The starting design is a 70-residue minibinder that lies against a PEGA domain-containing protein from Flavobacteriaceae.

Target sequence: MKKILLLLCLFPFLMANQCNDDDDNGQVNCTQEARAGLNVTVHDAVTHAVLTESVTVVATEGTYIETLELIPGSDIFSGAWERQGSYVLTVSKEGYQTYTSETIVVTADVCHVIPQNVMVQLVPQ

Starting binder: DLYYEFLYYYEFIKRHRRYLPPILRRSADRIARMIRSYLENGPDEDFDPAIMMKLAEQAEEEIREAIAAA

In silico complex, binder last:
Amino acid sequence: MKKILLLLCLFPFLMANQCNDDDDNGQVNCTQEARAGLNVTVHDAVTHAVLTESVTVVATEGTYIETLELIPGSDIFSGAWERQGSYVLTVSKEGYQTYTSETIVVTADVCHVIPQNVMVQLVPQ
Amino acid sequence: DLYYEFLYYYEFIKRHRRYLPPILRRSADRIARMIRSYLENGPDEDFDPAIMMKLAEQAEEEIREAIAAA
């Protein structure tokens, strides 16, 4: 590409061109931290024991399907990273009745999703 | 090179965001702003390249699905 003397942003859409698309970021300083929109802990409904081994947590929104991953060193299954949406959780483990949640809405402020913390109780079969 | 991978995703999102429905567009724009912060300022103390790459890849996938459906 020829080097053009048009460094005056005659192409305002070059580098800084889209700094003011229609997203209205408001000049807020946001961190580079990724936040999980869904954060799920799973317990046995009778004993209240934390369940992590062989637990599957799936979030769905229409055709979107995500298996939440257990955060290393924690009891929390996390997902919907920076993804707004209206999710249904399906939580399963062998020996337990499968749990299906109500709709969980993940919203965001100007910078990040607002984490939804969900406690799930699995009922033994 | 991590910088040029993120530059690709940033440019892709900015160029094609119009195909997304509004709620997904807001999510993609948020991801693009995070990537832009990295490209302009380098990593801050909260930067996690693996997670940011996952965000970038998810945004691209959703945009490509939206384009295919158009």

The binder's second and third helices, and the loop between them, rest mostly on target loops. Helix 2 runs past target Q84, C111 and H112, the connecting loop gathers around target Q32, and helix 3 meets target A34 and the stretch from W81 to R83. Every structure and binding effect here comes from computation, with nothing measured at the bench. Each step makes one or more swaps in the current lead, the best design so far, and is compared with it.

What does R25H do? Binder R25, in helix 2, has no lasting contact with the target.

Result: Predicted binding is weaker, so R25 stays. Histidine finds no steady partner either. Elsewhere, binder I23 leaves target Q84 while binder R30 and E62 gain contacts, a mixed picture that does not explain the loss.

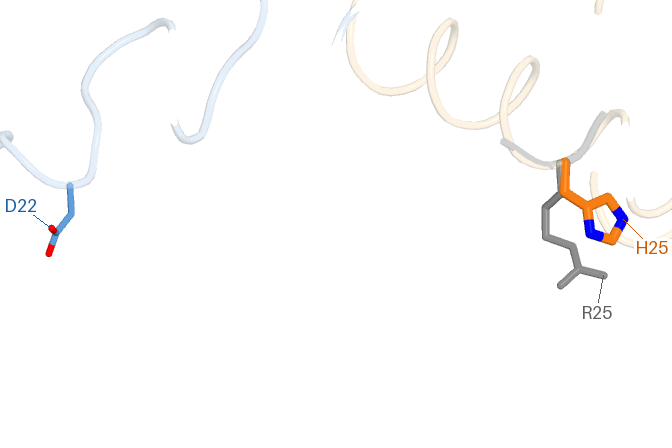
R25H near target D22, with the old side chain in gray, the new one in orange and the target in blue. Dashes in these pictures mark polar contacts in a single prediction; the discussion ignores those that don't recur across predictions.

How does D46F fare? Binder D46, in the connecting loop, sits against target E33, bringing negative charges close together.

Result: The design is predicted to bind more tightly and becomes the current lead. F46 lies against target T31 and E33, and binder R30 picks up contact with target E82. The swap probably both relieves repulsion and covers the nonpolar parts of those loop residues.

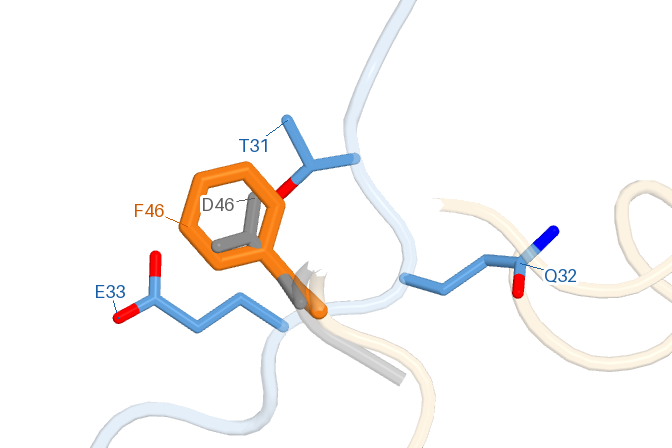
D46F with target T31, Q32 and E33.

What happens with L55F? Binder L55, in helix 3, nestles against target W81 and E82.

Result: Predicted binding is much weaker, and leucine is kept. F55 touches the same residues plus target A34, but binder R30 no longer rests against target E82. The rigid ring may be too bulky for this spot, despite its extra reach.

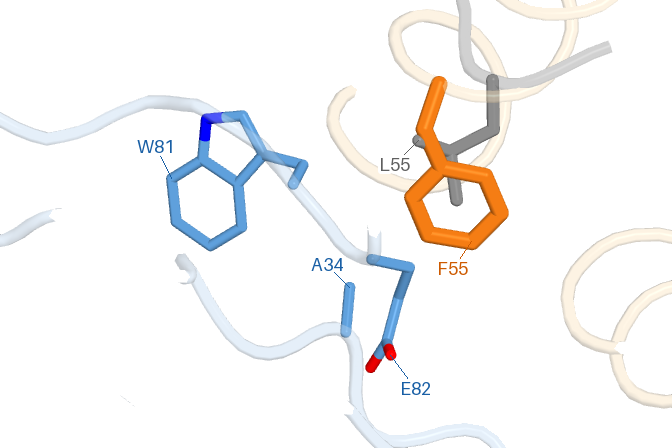
L55F with target A34, W81 and E82.

What about I23R/S27N, both in helix 2? Binder I23 leans on target Q84, and binder S27 hydrogen-bonds to the backbone of target E82 and Q84.

Result: Predicted binding is about the same, and neither swap is adopted. R23 forms a salt bridge with target E61 but also approaches the positive target R83, effects that may cancel. N27 keeps the backbone bond to Q84 and lies along R83 and Q84.

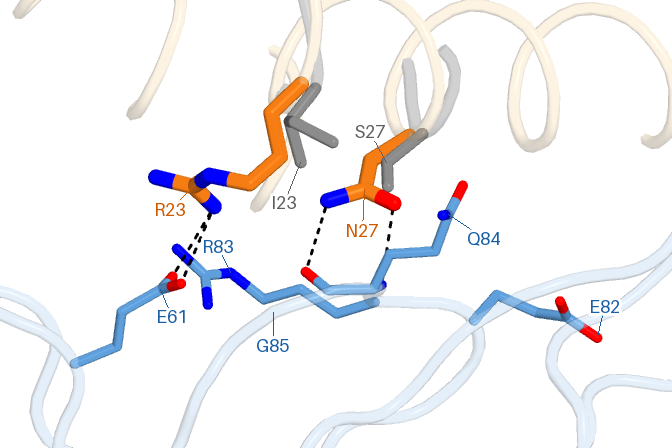
I23R/S27N with target E61 and E82 to G85, the old binder overlaid on the new pose.

Does Y38V matter? Binder Y38, in helix 2, only grazes target Q32.

Result: There is little change in predicted binding, so tyrosine remains. V38 settles against Q32 while binder M52 loses touch with it, which looks like an even trade.

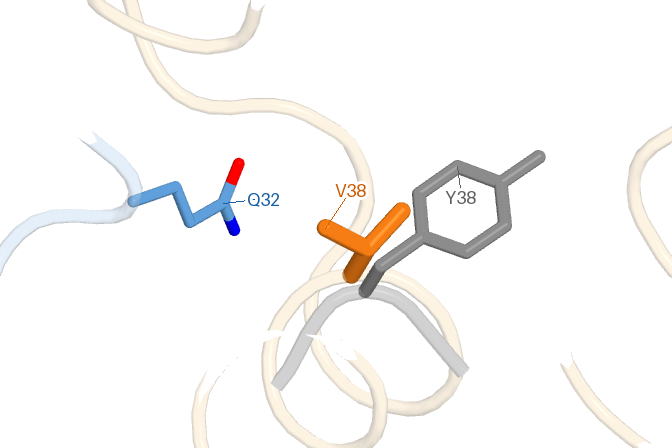
Y38V with target Q32.

How does R30F play out? Binder R30, in helix 2, forms a salt bridge with target E82 and hydrogen-bonds to its backbone and to target Q84. It also lies against target C111 and H112.

Result: This design is predicted to bind far more weakly and is dropped. F30 touches only target A108 and C111, and the salt bridge from binder K14 to target D23 also disappears. A ring offers neither charge nor hydrogen-bond donors, which likely accounts for the loss.

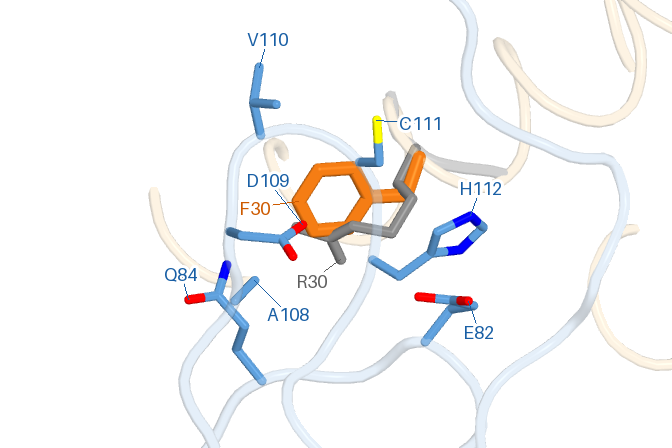
R30F with target E82, Q84 and A108 to H112, the old binder overlaid on the new pose.

What comes of F47Y? Binder F47, in the connecting loop, rests on target Q32.

Result: The score is essentially level, and F47 stays. Y47 only brushes Q32, while binder R30 and M34 lose some packing. The added hydroxyl appears to find nothing useful.

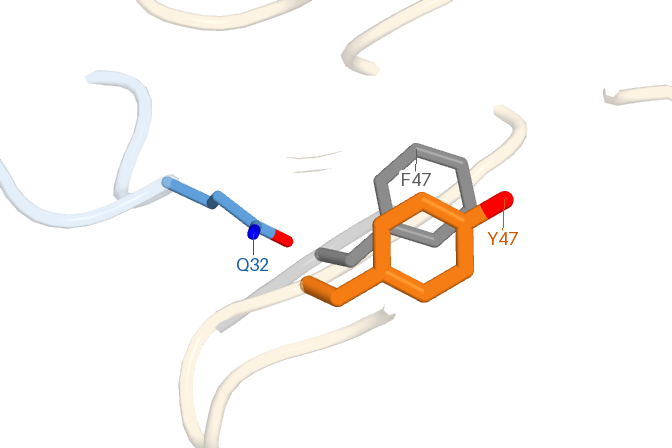
F47Y with target Q32.

And I23T/I51L? Binder I23 touches target Q84, and binder I51, in helix 3, touches target A34.

Result: Predicted binding is stronger, and both swaps join the current lead. T23 still meets Q84, while L51 spans A34 and target W81. Binder K54 gains a salt bridge to target E69 as binder K14 loses its own to target D23. Leucine branches farther from the backbone than isoleucine, which may help it reach W81, though the credit cannot be divided between the swaps.

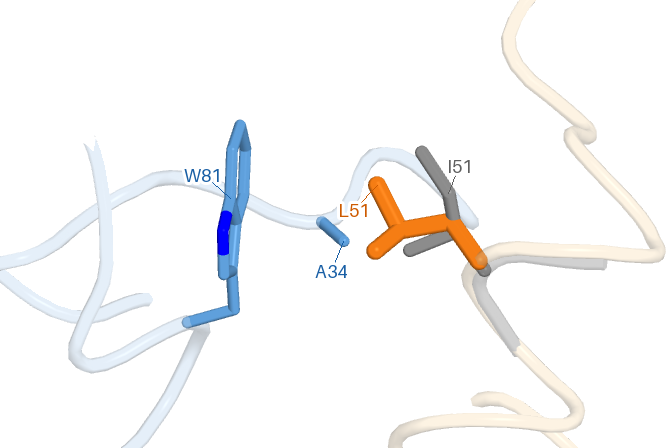
I51L with target A34 and W81.

Where does S27V/L51F lead? Binder S27 hydrogen-bonds to the backbone of target E82 and Q84, and binder L51 sits on target A34 and W81.

Result: The pair is far inferior by the score and is discarded. V27 touches target R83 and Q84 but has no hydroxyl to bond with. F51 keeps leucine's partners, while binder R30, M34 and S37 each lose some packing. Missing hydrogen bonds, crowding by the ring, or both could be responsible.

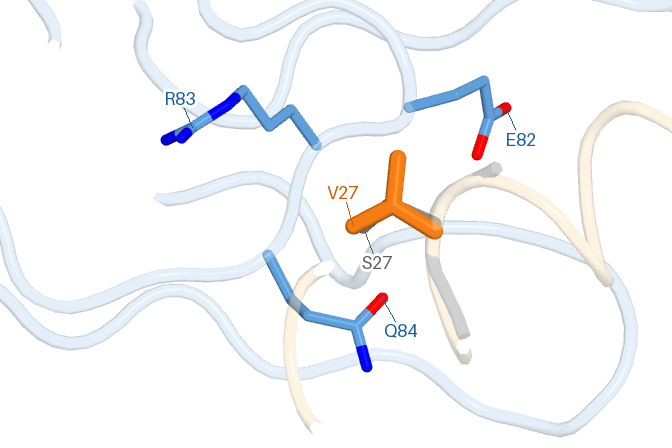
S27V with target E82, R83 and Q84.

What is the effect of F47Q/E62D? Binder F47 now only skims target Q32, and binder E62, in helix 3, forms a salt bridge with target R83.

Result: Predicted binding is much weaker, so the current lead stands. Q47 has no stable target contact. D62 keeps the salt bridge, but the binder shifts and helix 2 loses contacts with target Q32, V110 and C111. The shorter acid may pull the binder out of place, or the lost ring may have supported its loop.

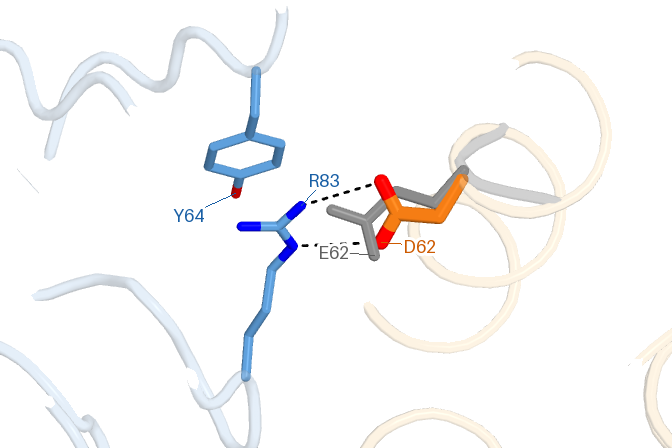
E62D with target Y64 and R83, the old binder overlaid on the new pose.

How about S27N/Q58R? Binder S27 bonds to the backbone of target E82 and Q84, while binder Q58, in helix 3, hydrogen-bonds to target Y64.

Result: The new design is predicted to bind more tightly and takes over as the current lead. N27 lies along target R83 and Q84, keeping the backbone bond to Q84. R58 bonds to the backbone of target W81 and rests against R83 despite their like charges, and the binder's K54 salt bridge is lost. Arginines can stack, so the new bond and packing may outweigh repulsion. S27N brought no gain alongside I23R, which hints at a role for R58 without isolating it.

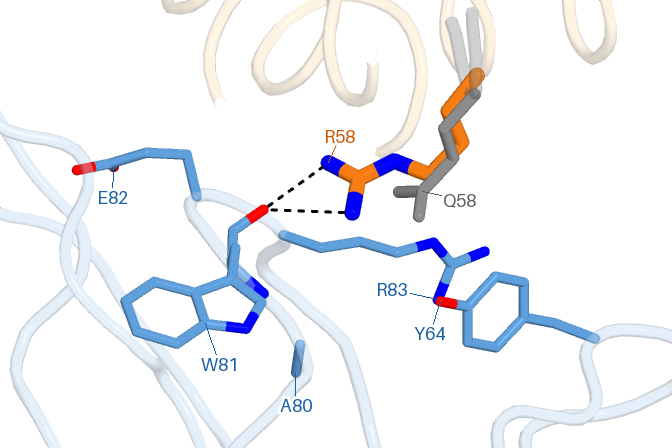
Q58R with target Y64 and A80 to R83.

What does S37N change? Binder S37, in helix 2, touches target Q32 and hydrogen-bonds to it.

Result: Predicted binding hardly moves, and serine is retained. N37 preserves those contacts and adds a bond to the backbone of target C30. That bond may be worth little more than the ones to water that it replaces.

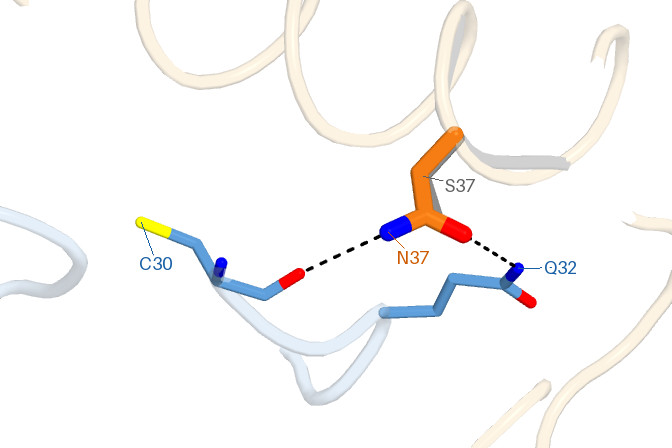
S37N with target C30 and Q32, the old binder overlaid on the new pose.

What follows from R33Y/L55R? Binder R33, in helix 2, lies against target C30 and bonds to the backbone of target V110. Binder L55 rests on target W81 and E82.

Result: Predicted binding is far weaker, and both swaps are set aside. Y33 turns to target D24, Q27 and V28, while R55 keeps E82 but loses W81. Binder R30 also gives up its backbone bond and packing with E82. Either swap could be disturbing this central patch.

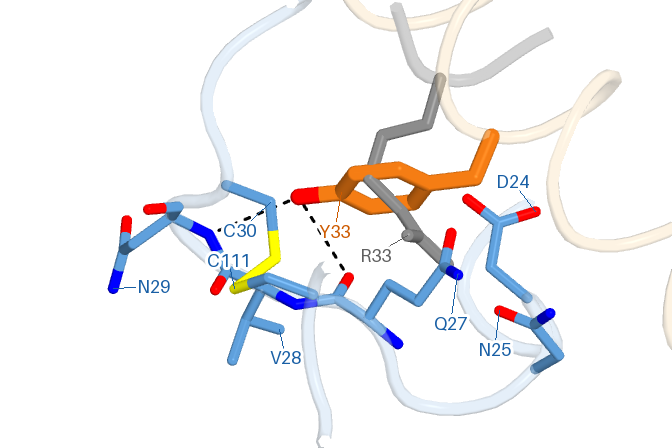
R33Y with target D24, N25, Q27 to C30, and C111.

How does D44G/L55A turn out? Binder D44, in the connecting loop, holds target Q32 through packing and through backbone and side-chain hydrogen bonds. Binder L55 still covers target W81 and E82.

Result: The design is predicted to bind more weakly and is not kept. G44 retains only its backbone bond to Q32, and A55 scarcely reaches W81. Binder F46, L51 and R58 lose contacts too. Both swaps remove side-chain atoms from the interface, so each plausibly contributes.

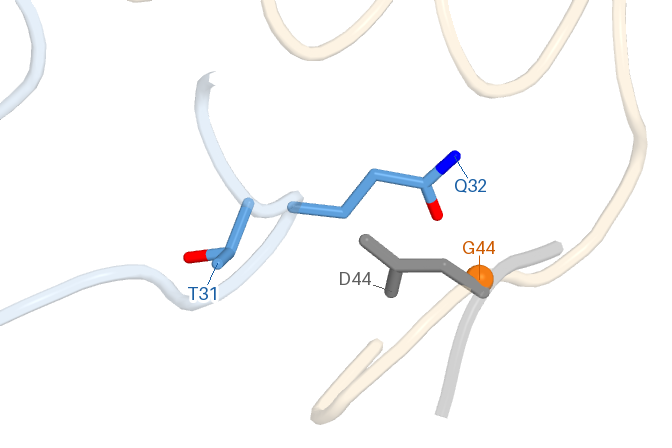
D44G with target T31 and Q32.

What happens with N27I/R30S? Binder N27 lies along target R83 and Q84 and bonds to the Q84 backbone. Binder R30 links target E82, Q84, C111 and H112.

Result: Predicted binding is much weaker, leaving the current lead in place. I27 touches only R83, and S30 makes just glancing contact with E82 and C111. The salt bridge from binder E62 to R83 also goes. As with R30F, losing arginine's polar network is a likely cause, though N27I may add to it.

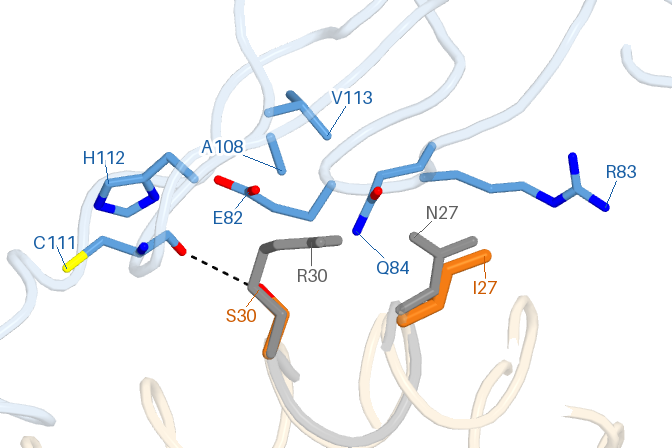
N27I/R30S with target E82 to Q84, A108 and C111 to V113.

What about R58F? Binder R58 bonds to the backbone of target W81 and sits against the like-charged target R83.

Result: The variant is far inferior by the score, so R58 stays. F58 touches target Y64 and R83 and removes the charge conflict, but it cannot hydrogen-bond. Glutamine and arginine both made such a bond here, suggesting that it matters more than avoiding repulsion.

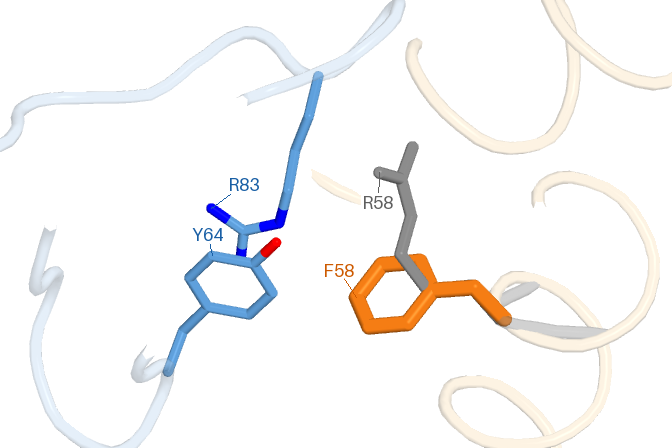
R58F with target Y64 and R83, the old binder overlaid on the new pose.

Does R17L make a difference? Binder R17, in helix 1, has no persistent target contact.

Result: Predicted binding is roughly unchanged, and the swap is not carried forward. L17 also stays clear of the target, which probably explains the lack of effect.

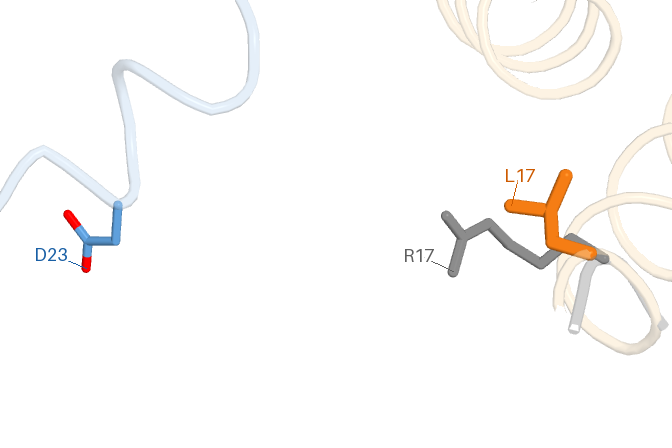
R17L near target D23.

The best design overall carries I23T/S27N/D46F/I51L/Q58R. It is predicted to bind much more tightly than the start, and its interface is modelled with confidence.

Final binder: DLYYEFLYYYEFIKRHRRYLPPTLRRNADRIARMIRSYLENGPDEFFDPALMMKLAERAEEEIREAIAAA

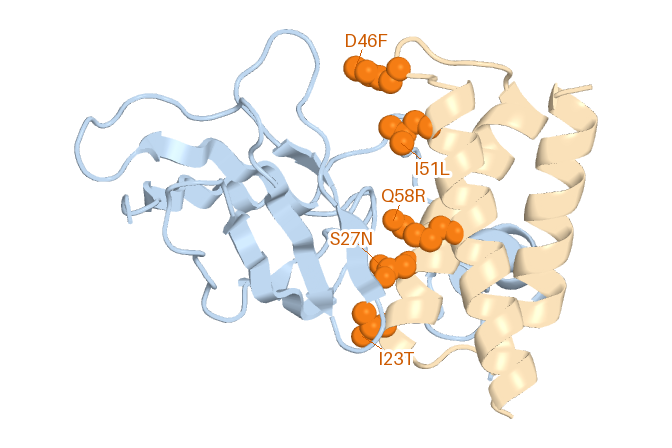
The final complex, with the target in pale blue, the binder in pale orange and the changed side chains as orange spheres.

So what does this target want? The predictions favor hydrogen-bonding side chains around its W81 to Q84 loop. That means arginine at binder position 30, bridging target E82, Q84, C111 and H112, and arginine at binder 58, reaching the target W81 backbone. Phenylalanine at either position sharply weakens predicted binding. Binder 27 appears to suit asparagine or serine, although valine and isoleucine were only tried with other swaps.

Against target A34 and W81, the predictions favor medium-sized nonpolar residues, with leucine at binder 51 and 55. A ring at 55 is best avoided, and designs with a ring at 51, or arginine or alanine at 55, also scored lower as paired swaps. An aromatic does suit binder 46, where it replaces an acid facing target E33.

Binder M34, S37, G42, D44 and M52 surround target Q32, while binder R33 and E62 hold target V110 and R83. These are worth preserving, though the evidence comes mainly from contacts and paired swaps. Binder positions 17, 37, 38 and 47 tolerate the single swaps tried, but R25H shows that even a residue with no steady target contact can affect predicted binding.